The target is cytochrome c from Gammaproteobacteria.

Target sequence: MKLKTILNPGWVVALGLAVSAFAGSAQAADPRAGAKFYNMHCASCHGTRGKPRMPGVPDFSRGEALFRADSDLIRSIESGQGVMPAFRGLLSTYEMLDVIAYLRTLR

Starting minibinder: SIAEGIEALGDTARLIIALKGHIAHLRRYIKRNPGTAEMLNRLIEELKQKLKNAKKKKVALEEWLEDMTGDLEAIIASP

This is the structural model for those sequences.
């Protein structure tokens, strides 16, 4: 049995605030947070300074793959490619943007 | 701080899941690309060591947080 034909006004406000906090409060991507996630998840293959440890992995220190838009890079991180595993469900989109911001600080 | 410990525990738990998935992914890749086995098995061993260390860190963080929250509860409960 359910009587949920009426949404509580407090619920509507709470949902709106939660959505705003989730979507609207994020600042520009944070390369410091990105460095943490990169070192935890990416550096084993991509190297601690973006120099790859194996053939076929992009050399971020030379800007390889980094000419792509952030949305394209996010899709690659989410779905994985070749030896790179998928990170969908492991890192949030915000955390992926942080990693990308860190990568763009590498030369 | 307790907040930093909770964040670290969550990050470590996600790393454990990611490392298990990465190792499995590499094993599948080796099956499709046998010439990569020597190089990728060395990487898998590094990842297995990282996984072992992450599991130890997770236990240590859990114990530290238990002690910190227990200490707070004792302080609050004291007369």

All structures and effects on binding here come from computer prediction, so treat them as plausible guesses rather than measurements.

## Mutant 1: Q49E

Q49, on the binder's second helix, has no lasting contact with the target. The Q49E variant is predicted to bind about as well as the starting design, which remains the running best. E49 finds no partner either, so the added negative charge seems to have little to act on.

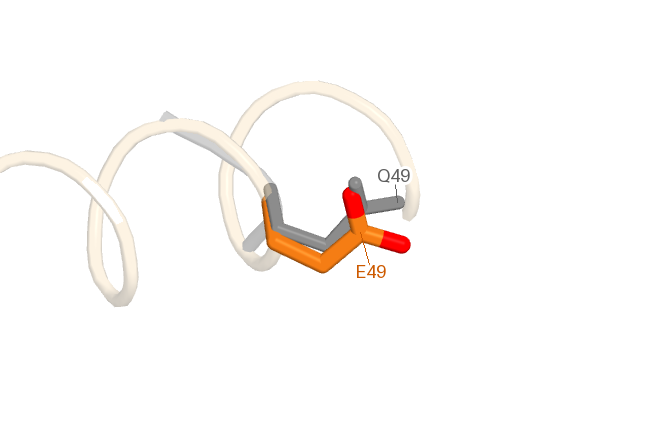
Q49E, with no target residue near enough to draw; close-ups show the old side chain in gray, the new one in orange and any target residues in blue. The close-ups each come from a single predicted structure, whose polar contacts are dashed; the discussion ignores those that don't recur across predictions.

## Mutant 2: K50E

Next door, the binder's K50 hydrogen bonds to the backbone of target residues N39 and M40. Incorporating K50E is predicted to reduce affinity. E50 loses those bonds and only grazes target S44. Lysine can donate hydrogen bonds to backbone carbonyls and a charged glutamate cannot, which likely explains the drop.

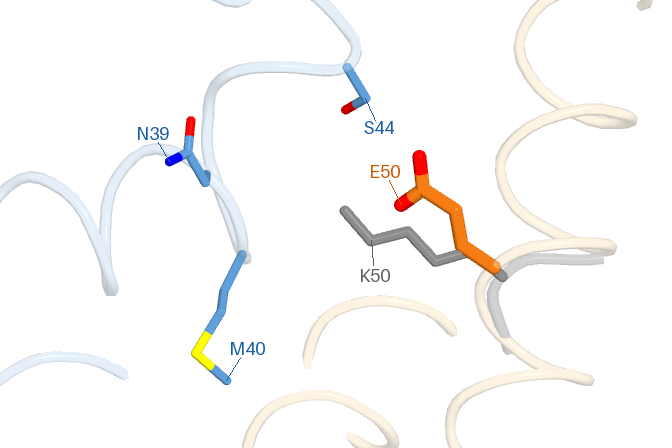
K50E with target residues N39, M40 and S44.

## Mutant 3: L43Y

L43, also on helix 2, rests against target C45 and M54. Set against the running best, the L43Y variant is predicted to bind more weakly. Y43 keeps that packing, adds target S44 and hydrogen bonds to the backbone of C45, so the contacts alone don't explain the result. A stiff aromatic ring may be an awkward fit here.

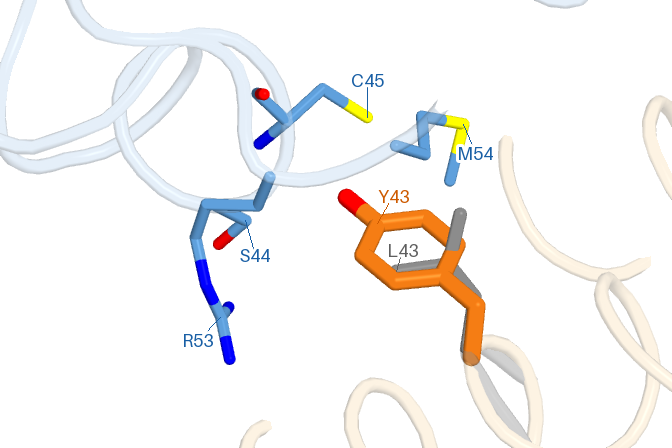
L43Y with target residues S44, C45, R53 and M54.

## Mutant 4: A3P

A3 lies at the start of the binder's first helix and does not engage the target. The A3P variant is predicted to bind the target better, and it becomes the running best. P3 doesn't engage the target either, so any benefit is presumably indirect. Proline is often comfortable in a helix's first turn, where its missing amide hydrogen costs little, and it may steady this end of the binder.

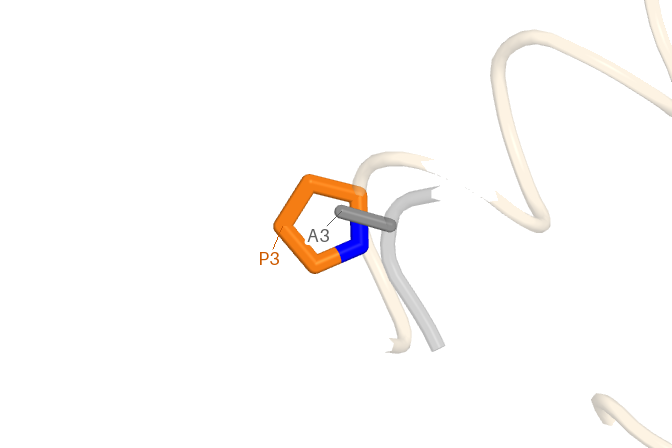
A3P, with no target residue close enough to show.

## Mutant 5: A18G

Farther along helix 1, A18 sets its methyl group against target L90. Incorporating A18G is expected to leave affinity about the same, so A18 stays. G18 only brushes L90, but the binder's R14 now leans on that leucine, perhaps making up for the missing methyl. Elsewhere, the binder's L43 loses contact with target S44.

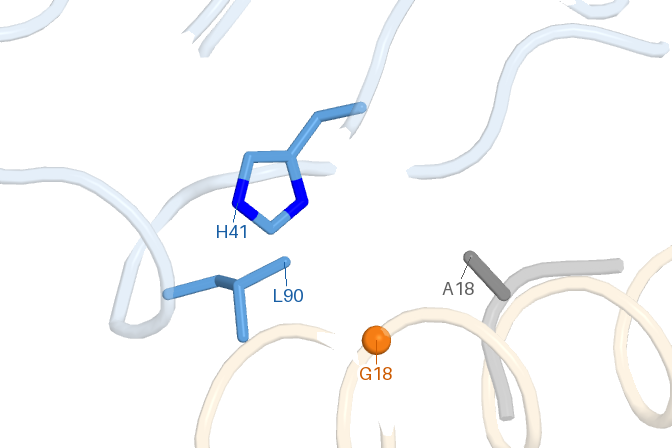
A18G with target residues H41 and L90.

## Mutant 6: L47Y

L47, on binder helix 2, makes only glancing contact with target S44. Compared with the running best, the L47Y variant comes out weaker in the prediction.

Y47 sits more fully against S44, and the binder gains contacts from H22 to target F87 and from H25 to the backbone of target V83. However, the binder's K50 loses its hydrogen bond to target N39, and its D11 ends up near target E95, another negative charge. The larger ring probably shifts the binder at a cost that outweighs the new contacts.

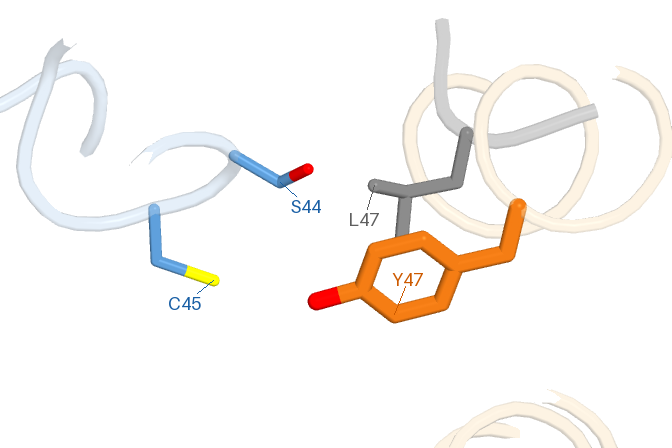
L47Y with target residues S44 and C45.

## Mutant 7: L43M

In the running best, the binder's L43 lies against target S44 and C45. The L43M variant is expected to bind the target better, and it is carried forward alongside A3P.

M43 keeps those contacts and reaches target M54, while the binder's K50 gains a hydrogen bond to target S44. Tyrosine touched the same residues and fared worse, so reach alone can't be the answer. My guess is that methionine's slender, flexible chain settles into this patch more easily than branched leucine or a rigid ring.

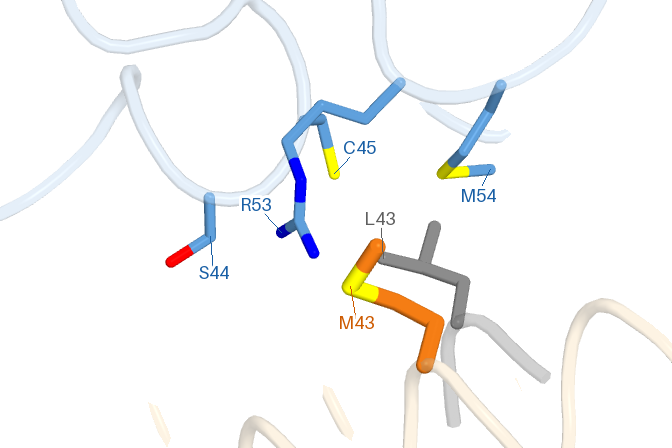
L43M with target residues S44, C45, R53 and M54.

## Mutant 8: L65F

L65 is near the end of binder helix 2, without a steady target partner. Incorporating L65F should not alter predicted affinity much, and the replacement is not kept. F65 is just as unengaged, and the binder apparently tolerates either hydrophobic side chain here.

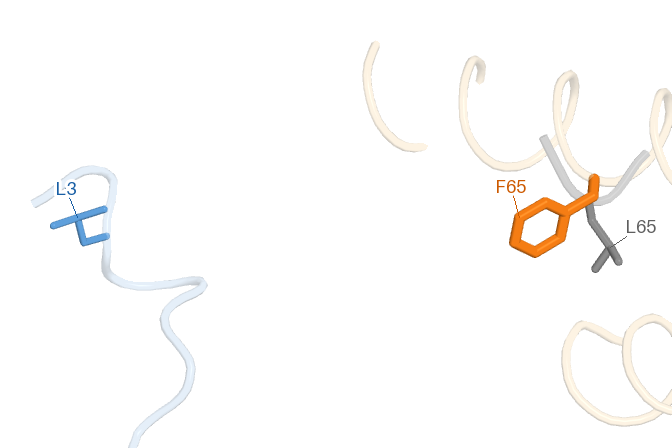
L65F with target residue L3.

## Mutant 9: E73D

E73, on the binder's third helix, forms no persistent contact with the target. So how does E73D compare with the running best? They are predicted to bind about equally, and E73 stays. Aspartate keeps the charge on a shorter side chain, which likely matters little when it too has no target partner.

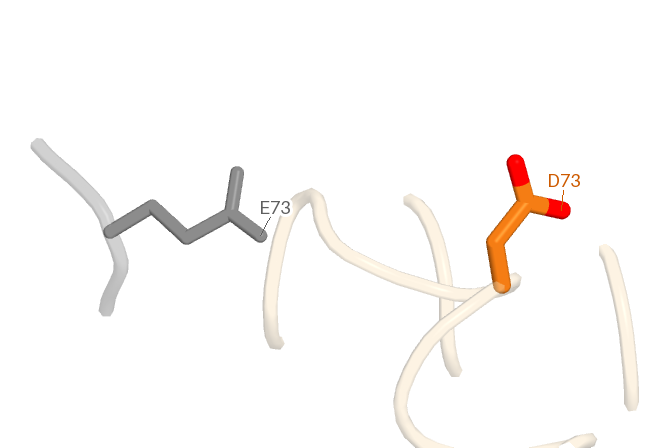
E73D, with no target residue within drawing distance.

## Mutant 10: R14W

R14, on binder helix 1, forms a salt bridge with target E95 and hydrogen bonds to the backbone of target L90. The R14W variant is predicted to bind far worse. W14 lies against L90, but both the salt bridge and the hydrogen bond are gone. Hydrophobic contact seems a poor substitute at a site that offers an acidic side chain and a backbone carbonyl.

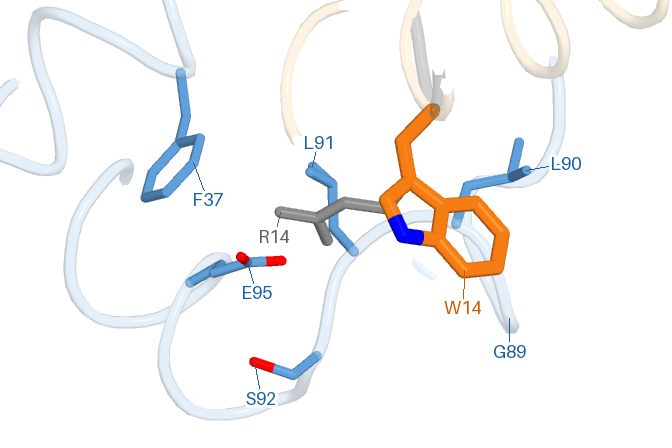
R14W with nearby target residues, including F37, L90 and E95.

## Mutant 11: E46Y

On helix 2, the binder's E46 makes a salt bridge with target R53. Incorporating E46Y is expected to lower affinity. Y46 rests on target S44 instead, and the bridge disappears. A neutral ring against a small serine probably can't repay the loss of a charge pair.

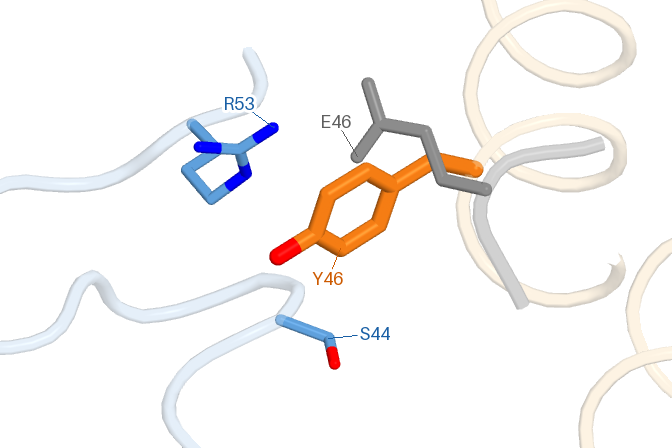
E46Y with target residues S44 and R53.

## Mutant 12: R14Q

This replacement returns to the binder's R14, the partner of target E95 and the L90 backbone. Against the running best, the R14Q variant is predicted to bind much more weakly.

Q14 still hydrogen bonds to the L90 backbone and also bonds to target H41 and E95, but being neutral it forms no salt bridge. The binder's A18 also loses contact with L90. Tryptophan and glutamine both give up the positive charge and both fare far worse, which suggests that the charge matters, perhaps along with arginine's reach.

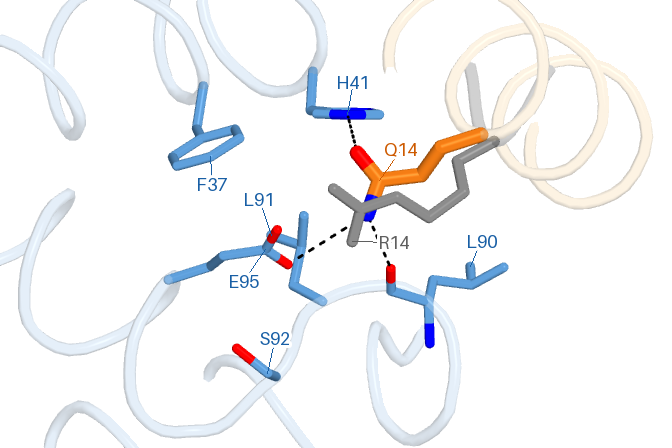
R14Q with nearby target residues, including H41, L90 and E95.

## Mutant 13: L15W

The binder's L15, on helix 1, nestles against target M40 and H41. The L15W variant is expected to bind the target worse.

W15 keeps that packing and adds a hydrogen bond to the M40 backbone, but other binder residues lose out. D11 no longer touches M40, and K50 loses its bonds to the M40 backbone and target S44. The bulky indole likely crowds a spot that both helices use.

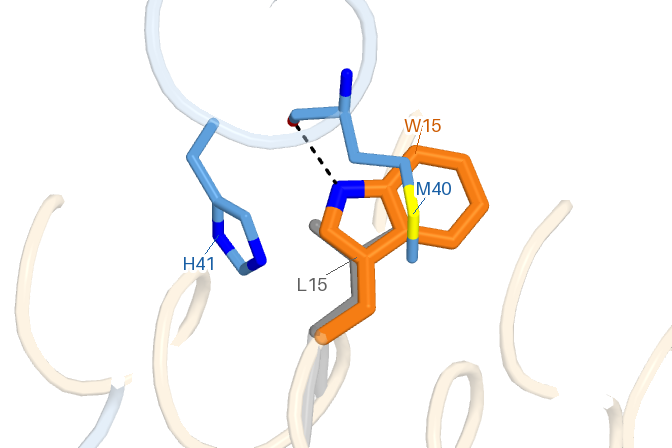
L15W with target residues M40 and H41.

## Mutant 14: L72K

L72 sits on binder helix 3 and has no regular contact with the target. Incorporating L72K is predicted to make little difference to affinity, so L72 is retained. K72 gains no partner, which may be why even a switch from hydrophobic to charged goes largely unnoticed.

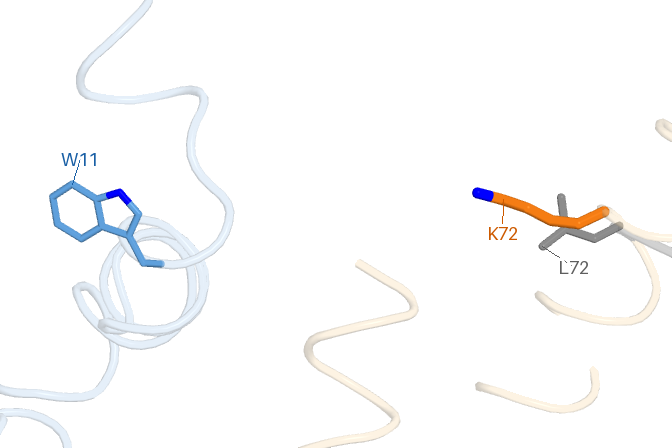
L72K with target residue W11.

## Mutant 15: E73K

This replacement reverses the charge of the binder's E73, which still has no target partner. The E73K variant and the running best are expected to bind about the same, and E73 stays again. K73 also forms no lasting contact. Taken with E73D, this suggests the position is fairly indifferent to length and charge.

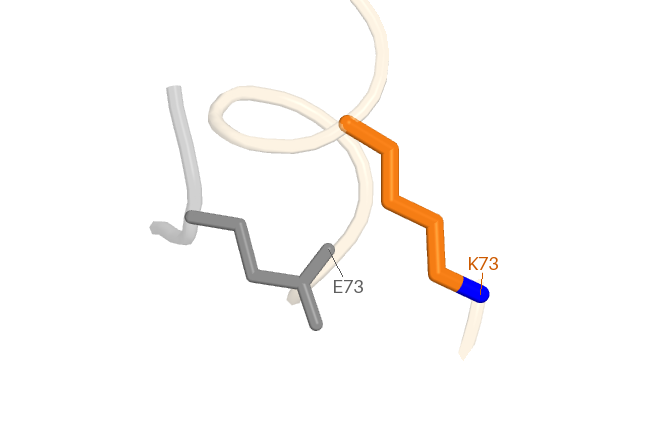
E73K, with no target residue near enough to appear.

## Mutant 16: M68P

M68 lies in the loop between binder helices 2 and 3, with no stable hold on the target. The M68P variant is predicted to bind better, and it becomes the running best. P68 has no target partner either, so contacts don't account for the gain. Proline restricts the backbone and may help the loop hold its shape.

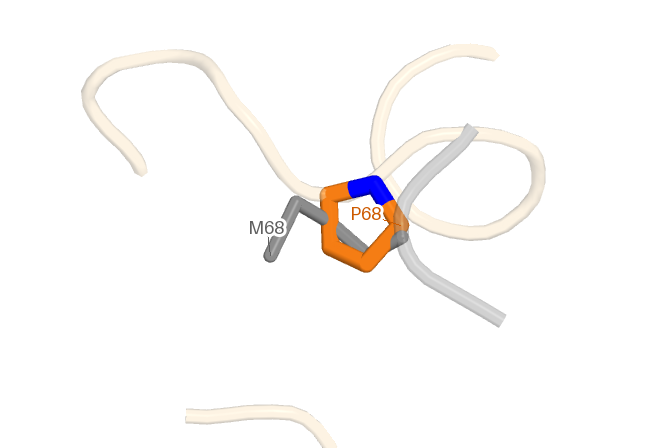
M68P, with no target residue close enough to draw.

## What the predictions favor

The best design overall carries A3P, L43M and M68P. It is predicted to bind far better than the starting design, with a confidently modelled interface.

Final sequence: SIPEGIEALGDTARLIIALKGHIAHLRRYIKRNPGTAEMLNRMIEELKQKLKNAKKKKVALEEWLEDPTGDLEAIIASP

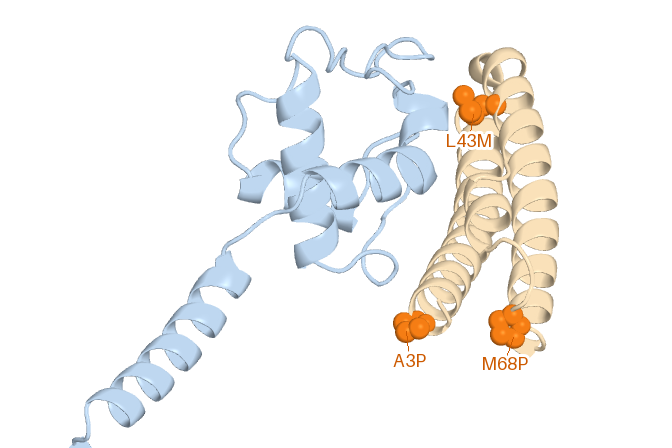
The final complex, with the target in pale blue, the binder in pale orange and the side chains changed by A3P, L43M and M68P as orange spheres.

The predictions favor a binder that matches this target's charges. Above all, keep arginine at binder position 14, facing target E95 and the L90 backbone. Keep an acid at 46 for target R53, and lysine at 50 for target S44 and the backbone of N39 and M40. The binder's E7 and D11 also pair with target K36, though neither was varied.

For packing, the favored side chains are nonaromatic and medium-sized: leucine at binder position 15 against target M40 and H41, and methionine at 43 against target S44, C45 and M54. Position 18, beside target L90, accepts alanine or glycine. The remaining contacts are untested: binder I17 meets target L90, binder H22, H25, L26 and Y29 cover target G82, V83 and P85, and binder M39 and L40 cover target M54, P55 and V83.

Avoid removing the charges at binder positions 14 and 46 or reversing the one at 50. Large aromatics at 15, 43 and 47 also lower predicted affinity, even when they add contacts. Away from the interface, the replacements tried at 49, 65, 72 and 73 change little, while prolines at 3 and 68 are favored, possibly because they steady the binder itself.